How does an antibody grip a surface where greasy side chains lie among charged ones? This largely helical site on an archaeal ParE toxin, from the type II toxin-antitoxin system parDE, poses the problem of covering hydrocarbon without stranding charges away from water.

Target: MTSIIPDYMPYGVEITETAKKELKRFNSEILQHFSKKVEKIRSNPKVFGKPLRSEYFGIWEYYFEKRFRILFKIDESRNIIVIVGIKHKDWF

Starting antibody Fv: VH: EVQLQQSGPELVKPGASVKMSCKASGYDITRYIMHWNKQSHGKSLEWIGYIITRLELDGYNHKFKGKATLTVDKSSSTAYMDVRTLTSEDSAVYYCGRSDDSYLEYWGQGTTLTVSS VL: DVLMTQTPLSLPVSLGDQASISCRSSQTLLSSNGHYLLEWYLQKPGQSPKLLIYKASNRASGVPDRFSGSGSGTDFTLKISRVEAEDLGVYYCFQNNYFPPTFGGGTKLEIK

Predicted starting complex, target first:
Amino acid sequence: MTSIIPDYMPYGVEITETAKKELKRFNSEILQHFSKKVEKIRSNPKVFGKPLRSEYFGIWEYYFEKRFRILFKIDESRNIIVIVGIKHKDWF
Amino acid sequence: EVQLQQSGPELVKPGASVKMSCKASGYDITRYIMHWNKQSHGKSLEWIGYIITRLELDGYNHKFKGKATLTVDKSSSTAYMDVRTLTSEDSAVYYCGRSDDSYLEYWGQGTTLTVSS
Amino acid sequence: DVLMTQTPLSLPVSLGDQASISCRSSQTLLSSNGHYLLEWYLQKPGQSPKLLIYKASNRASGVPDRFSGSGSGTDFTLKISRVEAEDLGVYYCFQNNYFPPTFGGGTKLEIK
């Protein structure tokens, strides 16, 4: 029964304290949109995410509410994504 | 079928705490946000807060910060609300609700809390 | 916090009448994606609230077409074209555009 379980078990999710604080500025509708984006990212993070370059190497982004990005890392050893920030596009 | 089954009525003394439950069935609780609302007798609803169950990330109406605590047990598909330092002003019916596409489409039946000296 | 003001507080009707309920917000409910984040709920006696209208004008699943929502900005209206006995109860408007989300004070629809 090798390899079948990973196809049915999307990545786990963790979130940093920094990212939690950044989320608290949003209203409840936007938080629901965030929850749906997290479900999409965890299902196939390398397909949906875009890898960042240079000083952000190892961090991935996914768009959020037009002007924001969800920043995350992929930890293959634990089969999780780690949400590390929600940043305005101008932060880059 | 989506259902939210809340725990039974509570009669408690001032100063105590109470923990009420909301058991979800018919869906994966970790894929949605759970909300809690308060309705004092003969009054309107007040939104208490949310929990993003996948992340166990809770957030509160400033009016309930320090009063209510929201948690979830993913293995039992049950959300909880703990209300502390009870006074007669906490007597109310409390509802859990699941948002779908940002709307509270599914509501529990309510838990009546009576705080009596 | 966004104040939601409903009028009237009580609306006595005869069955078959048209009913109109007003909800006014202290700030515009226009979201960044161009929708008005205003909902209407009905709470029948002894029951939990049920969603009737979302995004100001969209009927929720299973809601009869005699219910209609309208409005923009800060002024919103729920209309019931022909009141039936199962429509009696308390109607609440609800804004979800600003944190925290807030309810109106309610409008009781009751028989004359």

Numbering is sequential along each chain, and antibody residues are marked heavy or light. All structures and binding effects here are computed estimates that await experimental confirmation.

## Step 1: Heavy 54, light 97

Do heavy Arg54→Tyr and light Asn97→Leu hold the target more firmly than the starting design does? No, far less firmly, by prediction.

In CDR-H2, heavy Arg54 lies against target Val13 and forms a salt bridge with Glu39, despite nearby Arg42. In CDR-L3, light Asn97 makes a backbone hydrogen bond with target Asn27. Losing the charge pair may hurt, but the variant cannot be placed reliably.

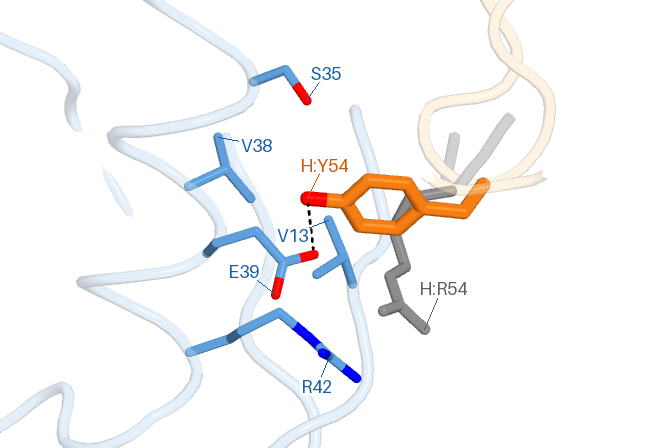
Heavy Arg54→Tyr, old side chain gray and new orange, with target Val13, Glu39 and Arg42 in blue. These views use one predicted model apiece and draw its polar contacts as dashes; the text goes by what most predictions agree on, which may be fewer bonds.

## Step 2: Heavy 30, light 97

How does heavy Thr30→Ser with light Asn97→Gly stack up against the current lead? Behind it in predicted binding.

Heavy Thr30 only grazes target Glu39. Glycine could loosen the backbone that bonds to target Asn27, though the new geometry is uncertain.

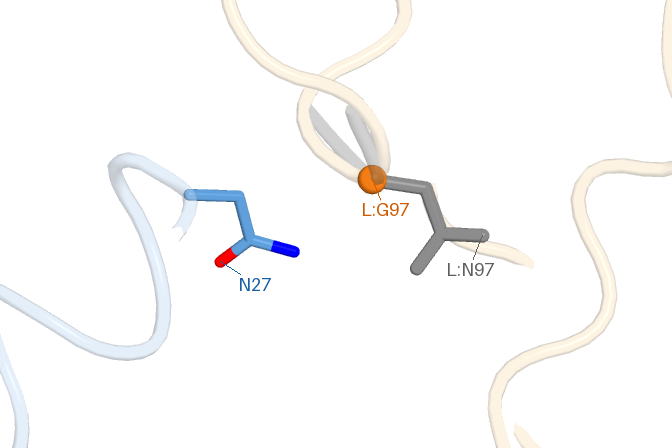
Light Asn97→Gly, overlaid on the earlier pose beside target Asn27.

## Step 3: Heavy 54 and 57

Are heavy Arg54→Lys and Leu57→Lys beneficial, detrimental or neutral? Strongly detrimental, as modelled.

Heavy Leu57 rests against target Lys20 and Leu23, so lysine would bring positive charge beside a like charge and a hydrocarbon. No dependable structure confirms this explanation.

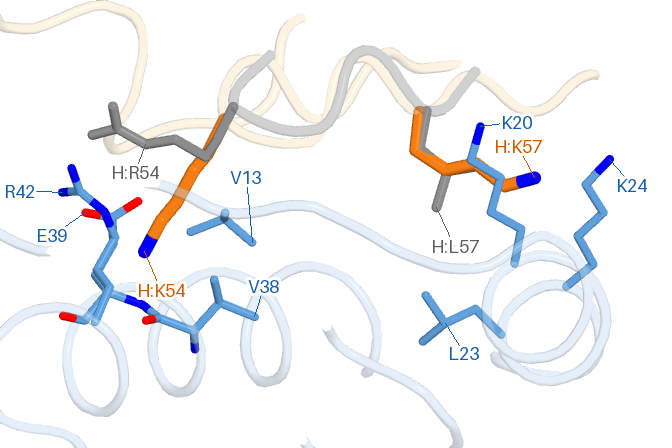
Heavy Arg54→Lys and Leu57→Lys, overlaid on the earlier pose with target Lys20, Leu23 and Glu39.

## Step 4: Heavy 35 and 102

What word describes the predicted effect of heavy His35→Gly and Ser102→Asn on binding? Decline.

Heavy His35 brushes target Ser28, while heavy Ser102 in CDR-H3 fits against target Glu29. Glycine might remove loop support and asparagine might crowd the glutamate, but the arrangement is unresolved.

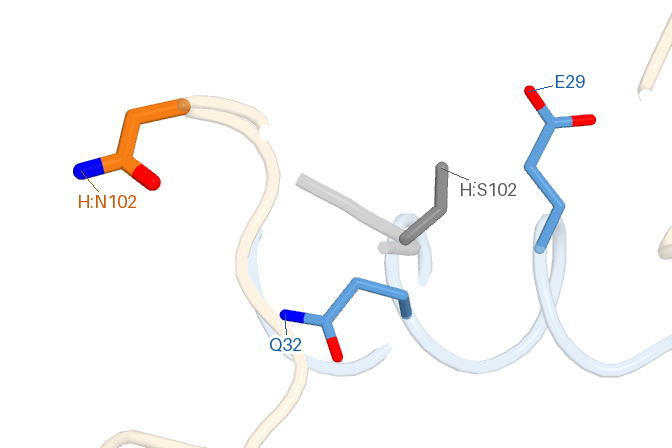
Heavy Ser102→Asn, overlaid on the earlier pose near target Glu29 and Gln32.

## Step 5: Heavy 54, light 96

Can heavy Arg54→Ser with light Asn96→Ser out-bind the current lead? No, the prediction is roughly a tie.

Heavy Ser54 hydrogen-bonds to target Glu39, replacing the salt bridge and removing the like charge near Arg42. Light 96 loses its hydrogen bond to target Ser28. Elsewhere, heavy Arg31 gains a backbone hydrogen bond with target Gln32 and heavy Leu55 meets target Val38, while heavy Asp101 trades its bridge to target Lys36 for an unfavorable approach to Glu29. Gains and losses may cancel, and the starting design stays.

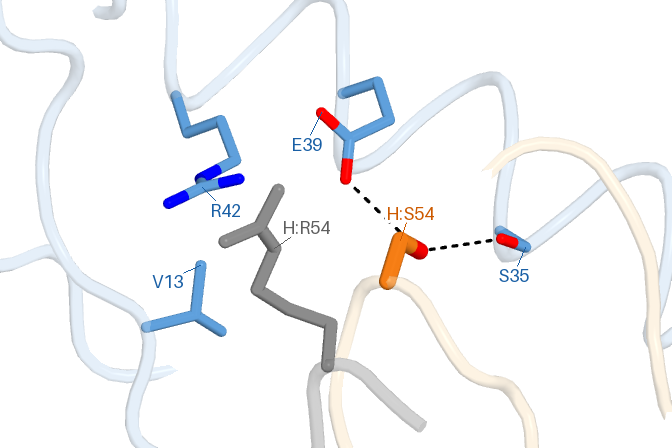
Heavy Arg54→Ser with target Val13, Glu39 and Arg42.

## Step 6: Heavy 54, light 96 again

Would heavy Arg54→Lys with light Asn96→Ser be a step backward? Yes, predicted binding worsens sharply.

Only lysine in place of serine separates this poorly placed variant from the previous one. Positive charge alone therefore seems insufficient opposite target Glu39. Lysine may still repel target Arg42 while lacking arginine's broad hydrogen-bonding tip.

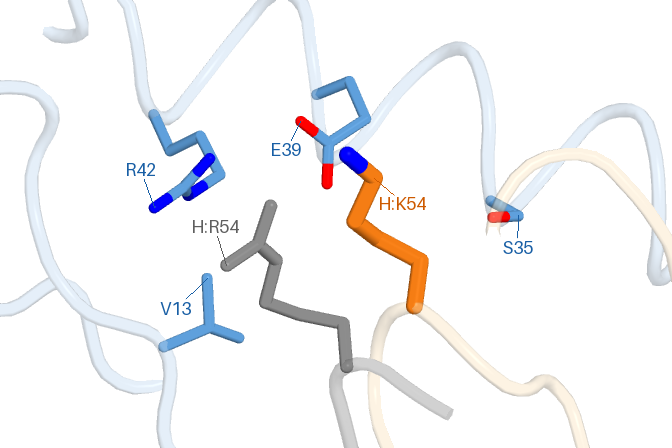
Heavy Arg54→Lys with target Val13, Glu39 and Arg42.

## Step 7: Heavy 54 and 101

Do heavy Arg54→Tyr and Asp101→Asn leave the target more firmly bound? No, the computed hold is much weaker.

The swaps remove the charges paired with target Glu39 and Lys36, respectively. No trustworthy complex emerges, and tyrosine, shared with step 1, is a suspect without being isolated.

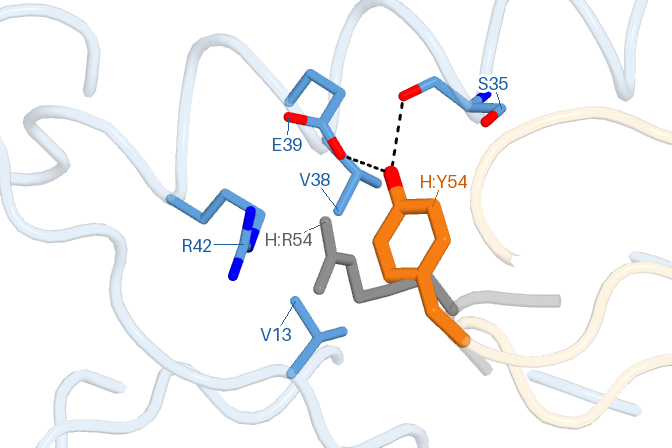
Heavy Arg54→Tyr with target Val38, Glu39 and Arg42.

## Step 8: Heavy 31, light 98

How does heavy Arg31→Leu with light Tyr98→His compare with the current lead? Ahead in predicted binding, so both swaps carry forward.

In CDR-H1, heavy Arg31 only skims target Ser35 and Glu39, whereas leucine settles against Glu39, plausibly along its hydrocarbon stem. Light Tyr98 grazes target Asn27, and histidine has no lasting contact. The bridge from heavy Asp101 to target Lys36 disappears. Closer packing may outweigh that loss, though neither swap earns separate credit.

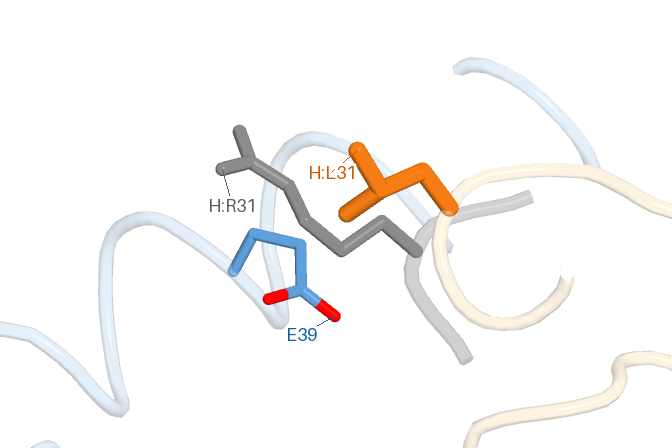
Heavy Arg31→Leu beside target Glu39.

## Step 9: Heavy 54 and 57 again

Which label fits heavy Arg54→Met with Leu57→Lys: beneficial, detrimental or neutral? Detrimental, by a large predicted margin.

In the current lead, heavy Arg54 pairs with target Glu39 and leans on Arg42, while heavy Leu57 touches target Ile15 and Lys20. Methionine cannot keep the salt bridge, and lysine may repel Lys20, although the variant's placement is unclear.

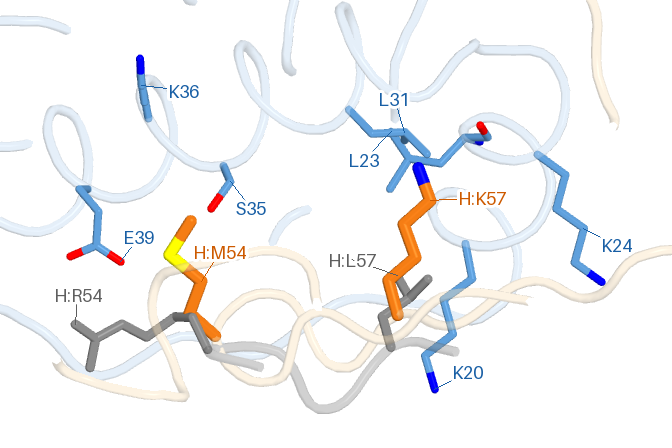
Heavy Arg54→Met and Leu57→Lys, overlaid on the earlier pose with target Lys20, Leu23 and Glu39.

## Step 10: Heavy 55, light 31

What follows from heavy Leu55→Gly and light Ser31→Arg? Decline, and a steep one in modelled binding.

Heavy Leu55 covers a hydrophobic patch of target Val13, Ile15 and Phe34, which glycine would presumably leave bare. Light Ser31 hardly reaches target Glu29, and without a reliable structure arginine's part is unknown.

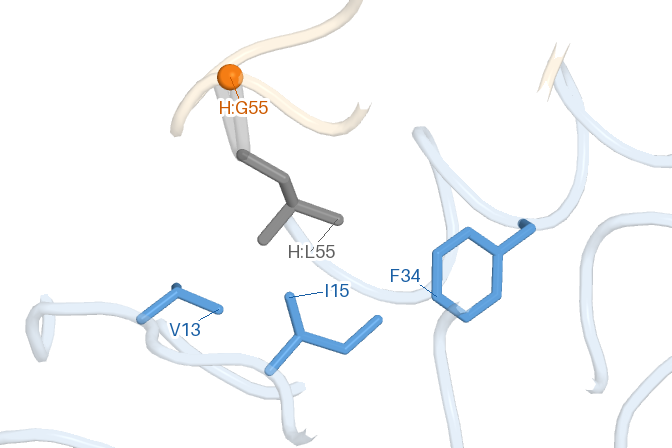
Heavy Leu55→Gly, overlaid on the earlier pose with target Val13, Ile15 and Phe34.

## Step 11: Heavy 102, light 32

Can heavy Ser102→Asn with light Ser32→Arg beat the current lead? No, it is predicted to fall far short.

Heavy Ser102 nestles against target Glu29, and light Ser32 in CDR-L1 brushes target Ile30. Both replacements are larger and may crowd this helix, though their positions remain uncertain.

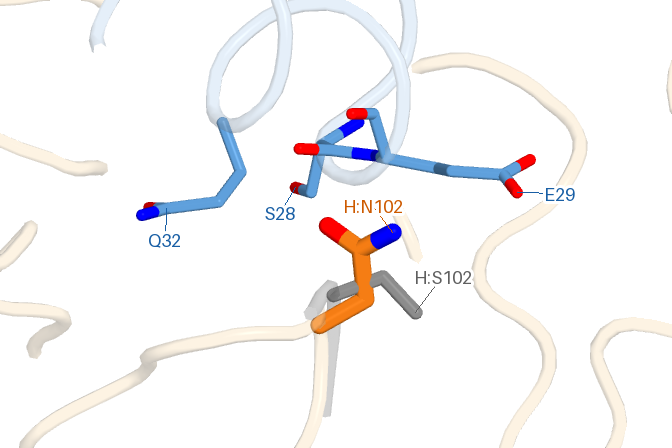
Heavy Ser102→Asn with target Ser28, Glu29 and Gln32.

## Step 12: Heavy 54, light 96 revisited

Would heavy Arg54→Lys with light Asn96→Ser set the current lead back? Yes, computed binding worsens greatly.

As in step 6, the swaps alter the partners of target Glu39 and Ser28, and no convincing fit appears. The swaps adopted since then do not rescue this pair.

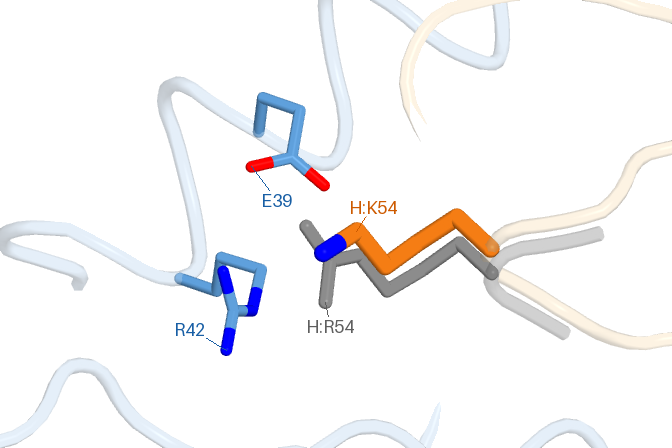
Heavy Arg54→Lys beside target Glu39 and Arg42.

## Step 13: Heavy 52, light 55

Do heavy Ile52→Arg and light Lys55→Glu give a firmer grip? No, a far looser one is predicted.

Heavy Ile52 lightly touches target Leu31, Phe34 and Ser35, mostly nonpolar surroundings for an arginine. In CDR-L2, light Lys55 forms a salt bridge with target Glu29, which glutamate could turn into repulsion. With the structure unsettled, either may be responsible.

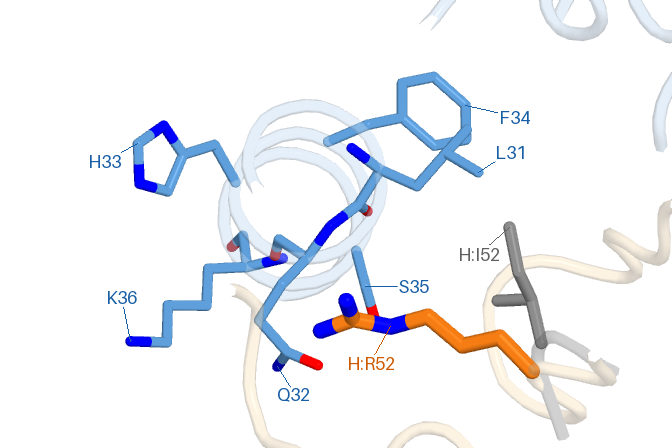
Heavy Ile52→Arg, overlaid on the earlier pose with target Leu31, Phe34 and Ser35.

## Step 14: Heavy 33 and 50

Where does heavy Ile33→Val with Tyr50→Gln stand against the current lead? Behind it, as computed.

The shorter valine keeps contact with target Gln32 but loses Leu31. Glutamine still meets target Leu31, offering a polar amide in place of an aromatic ring. Poorer coverage of that leucine may explain the loss, even though heavy Asp101 regains its bridge to target Lys36 and light Asn96 reaches target Glu29.

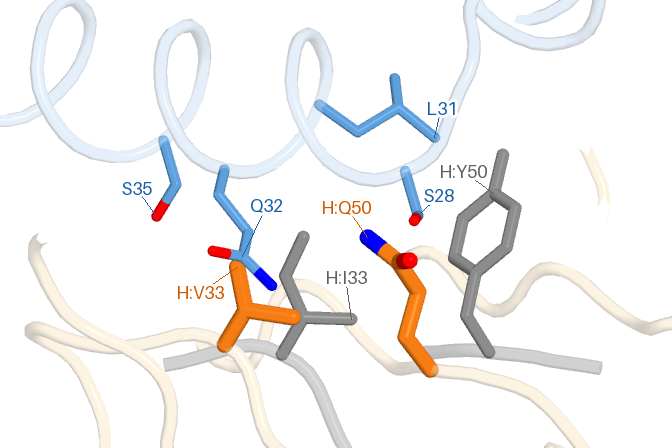
Heavy Ile33→Val and Tyr50→Gln with target Leu31 and Gln32.

## Step 15: Heavy 54, light 99

Is heavy Arg54→Trp with light Phe99→Gln beneficial, detrimental or neutral? Severely detrimental to predicted binding.

Tryptophan offers target Glu39 bulk without a complementary charge. Glutamine removes a ring that skims target Lys24 and Phe26. Either could matter, and no credible pose distinguishes them.

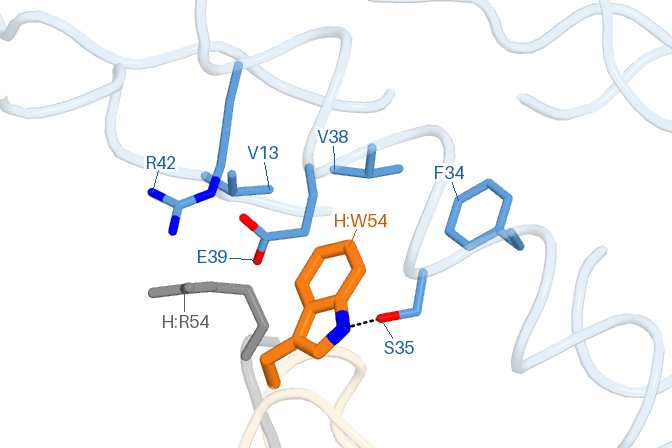
Heavy Arg54→Trp with target Val13, Glu39 and Arg42.

## Step 16: Heavy 31 and 32

What word sums up heavy Leu31→Phe with Tyr32→Phe? Decline, with a large drop in expected binding.

A rigid ring may fit against target Glu39 less easily than leucine does. Heavy Tyr32, which loses its hydroxyl, scarcely meets target Gln32. These contacts hardly explain so large a loss, and the variant's pose is doubtful.

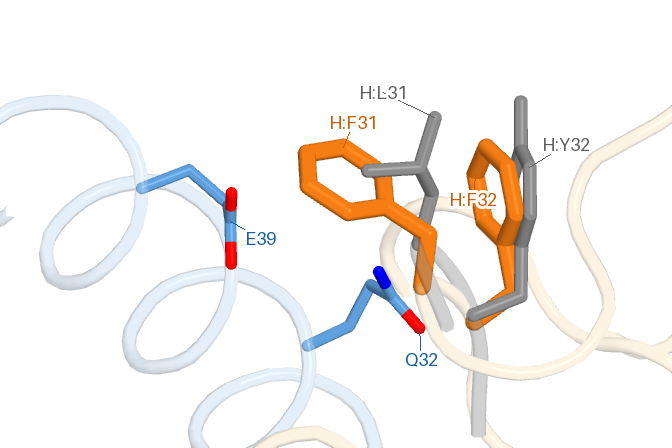
Heavy Leu31→Phe and Tyr32→Phe with target Gln32 and Glu39.

## Step 17: Light 96 and 99

Can light Asn96→Ser with Phe99→Leu out-bind the current lead? Yes, by a wide predicted margin, and both swaps are kept.

In CDR-L3, light Phe99 only skirts target Lys24 and Phe26, whereas leucine tucks against Arg25 and Phe26. Light Ser96 gives up asparagine's hydrogen bond and close contact with target Ser28, while light Asn33 gains a hydrogen bond to target Glu29. Smaller side chains may let the light loops seat better. Leucine is a tempting explanation, but it is never tested alone.

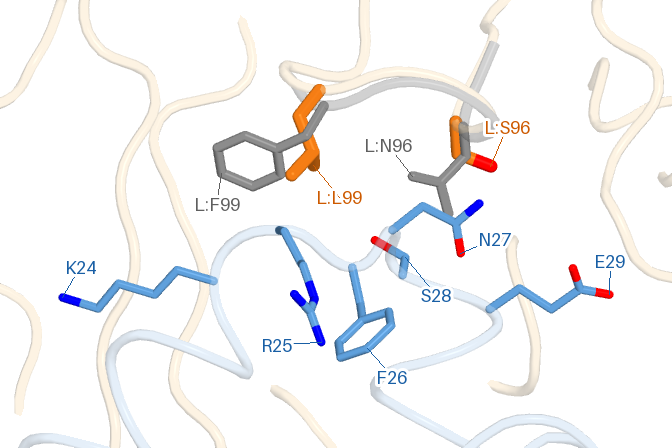
Light Phe99→Leu and Asn96→Ser with target Arg25, Phe26, Ser28 and Glu29.

## What this target wants

The best design combines heavy Arg31→Leu with light Asn96→Ser, Tyr98→His and Phe99→Leu, and is predicted to bind far better than the start.

Final design: VH: EVQLQQSGPELVKPGASVKMSCKASGYDITLYIMHWNKQSHGKSLEWIGYIITRLELDGYNHKFKGKATLTVDKSSSTAYMDVRTLTSEDSAVYYCGRSDDSYLEYWGQGTTLTVSS VL: DVLMTQTPLSLPVSLGDQASISCRSSQTLLSSNGHYLLEWYLQKPGQSPKLLIYKASNRASGVPDRFSGSGSGTDFTLKISRVEAEDLGVYYCFQSNHLPPTFGGGTKLEIK

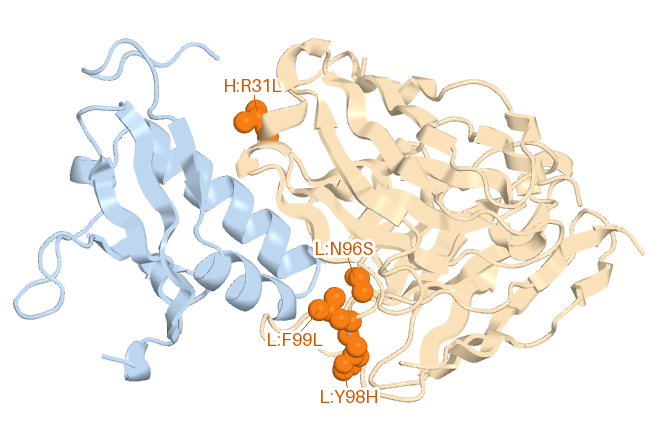
The final complex, target pale blue and binder pale orange, with side chains changed from the start as orange spheres.

The predictions favor a hydrophobic core, with heavy Leu55 over target Val13, Ile15 and Phe34, and heavy Ile33 and Tyr50 over target Leu31. Around it, leucine appears to suit even charged neighbors: heavy 31 against target Glu39, heavy 57 against target Lys20, and light 99 against target Arg25 and Phe26.

They also favor specific polar partners. Heavy 54 serves target Glu39 as arginine, with serine tolerated in one pairing. Heavy Ser99 bonds to target Gln32, heavy Asp100 pairs with target Lys36, and light Asn97 keeps its backbone bond with target Asn27. Light Asn33, light Leu37 and the small heavy Ser102 surround target Glu29.

Because swaps come in pairs, most warnings are inferences. The predictions discourage lysine, methionine or aromatics at heavy 54, positive charge at heavy 52 or 57, negative charge at light 55, extra bulk at heavy 102, and trimming the hydrophobic core.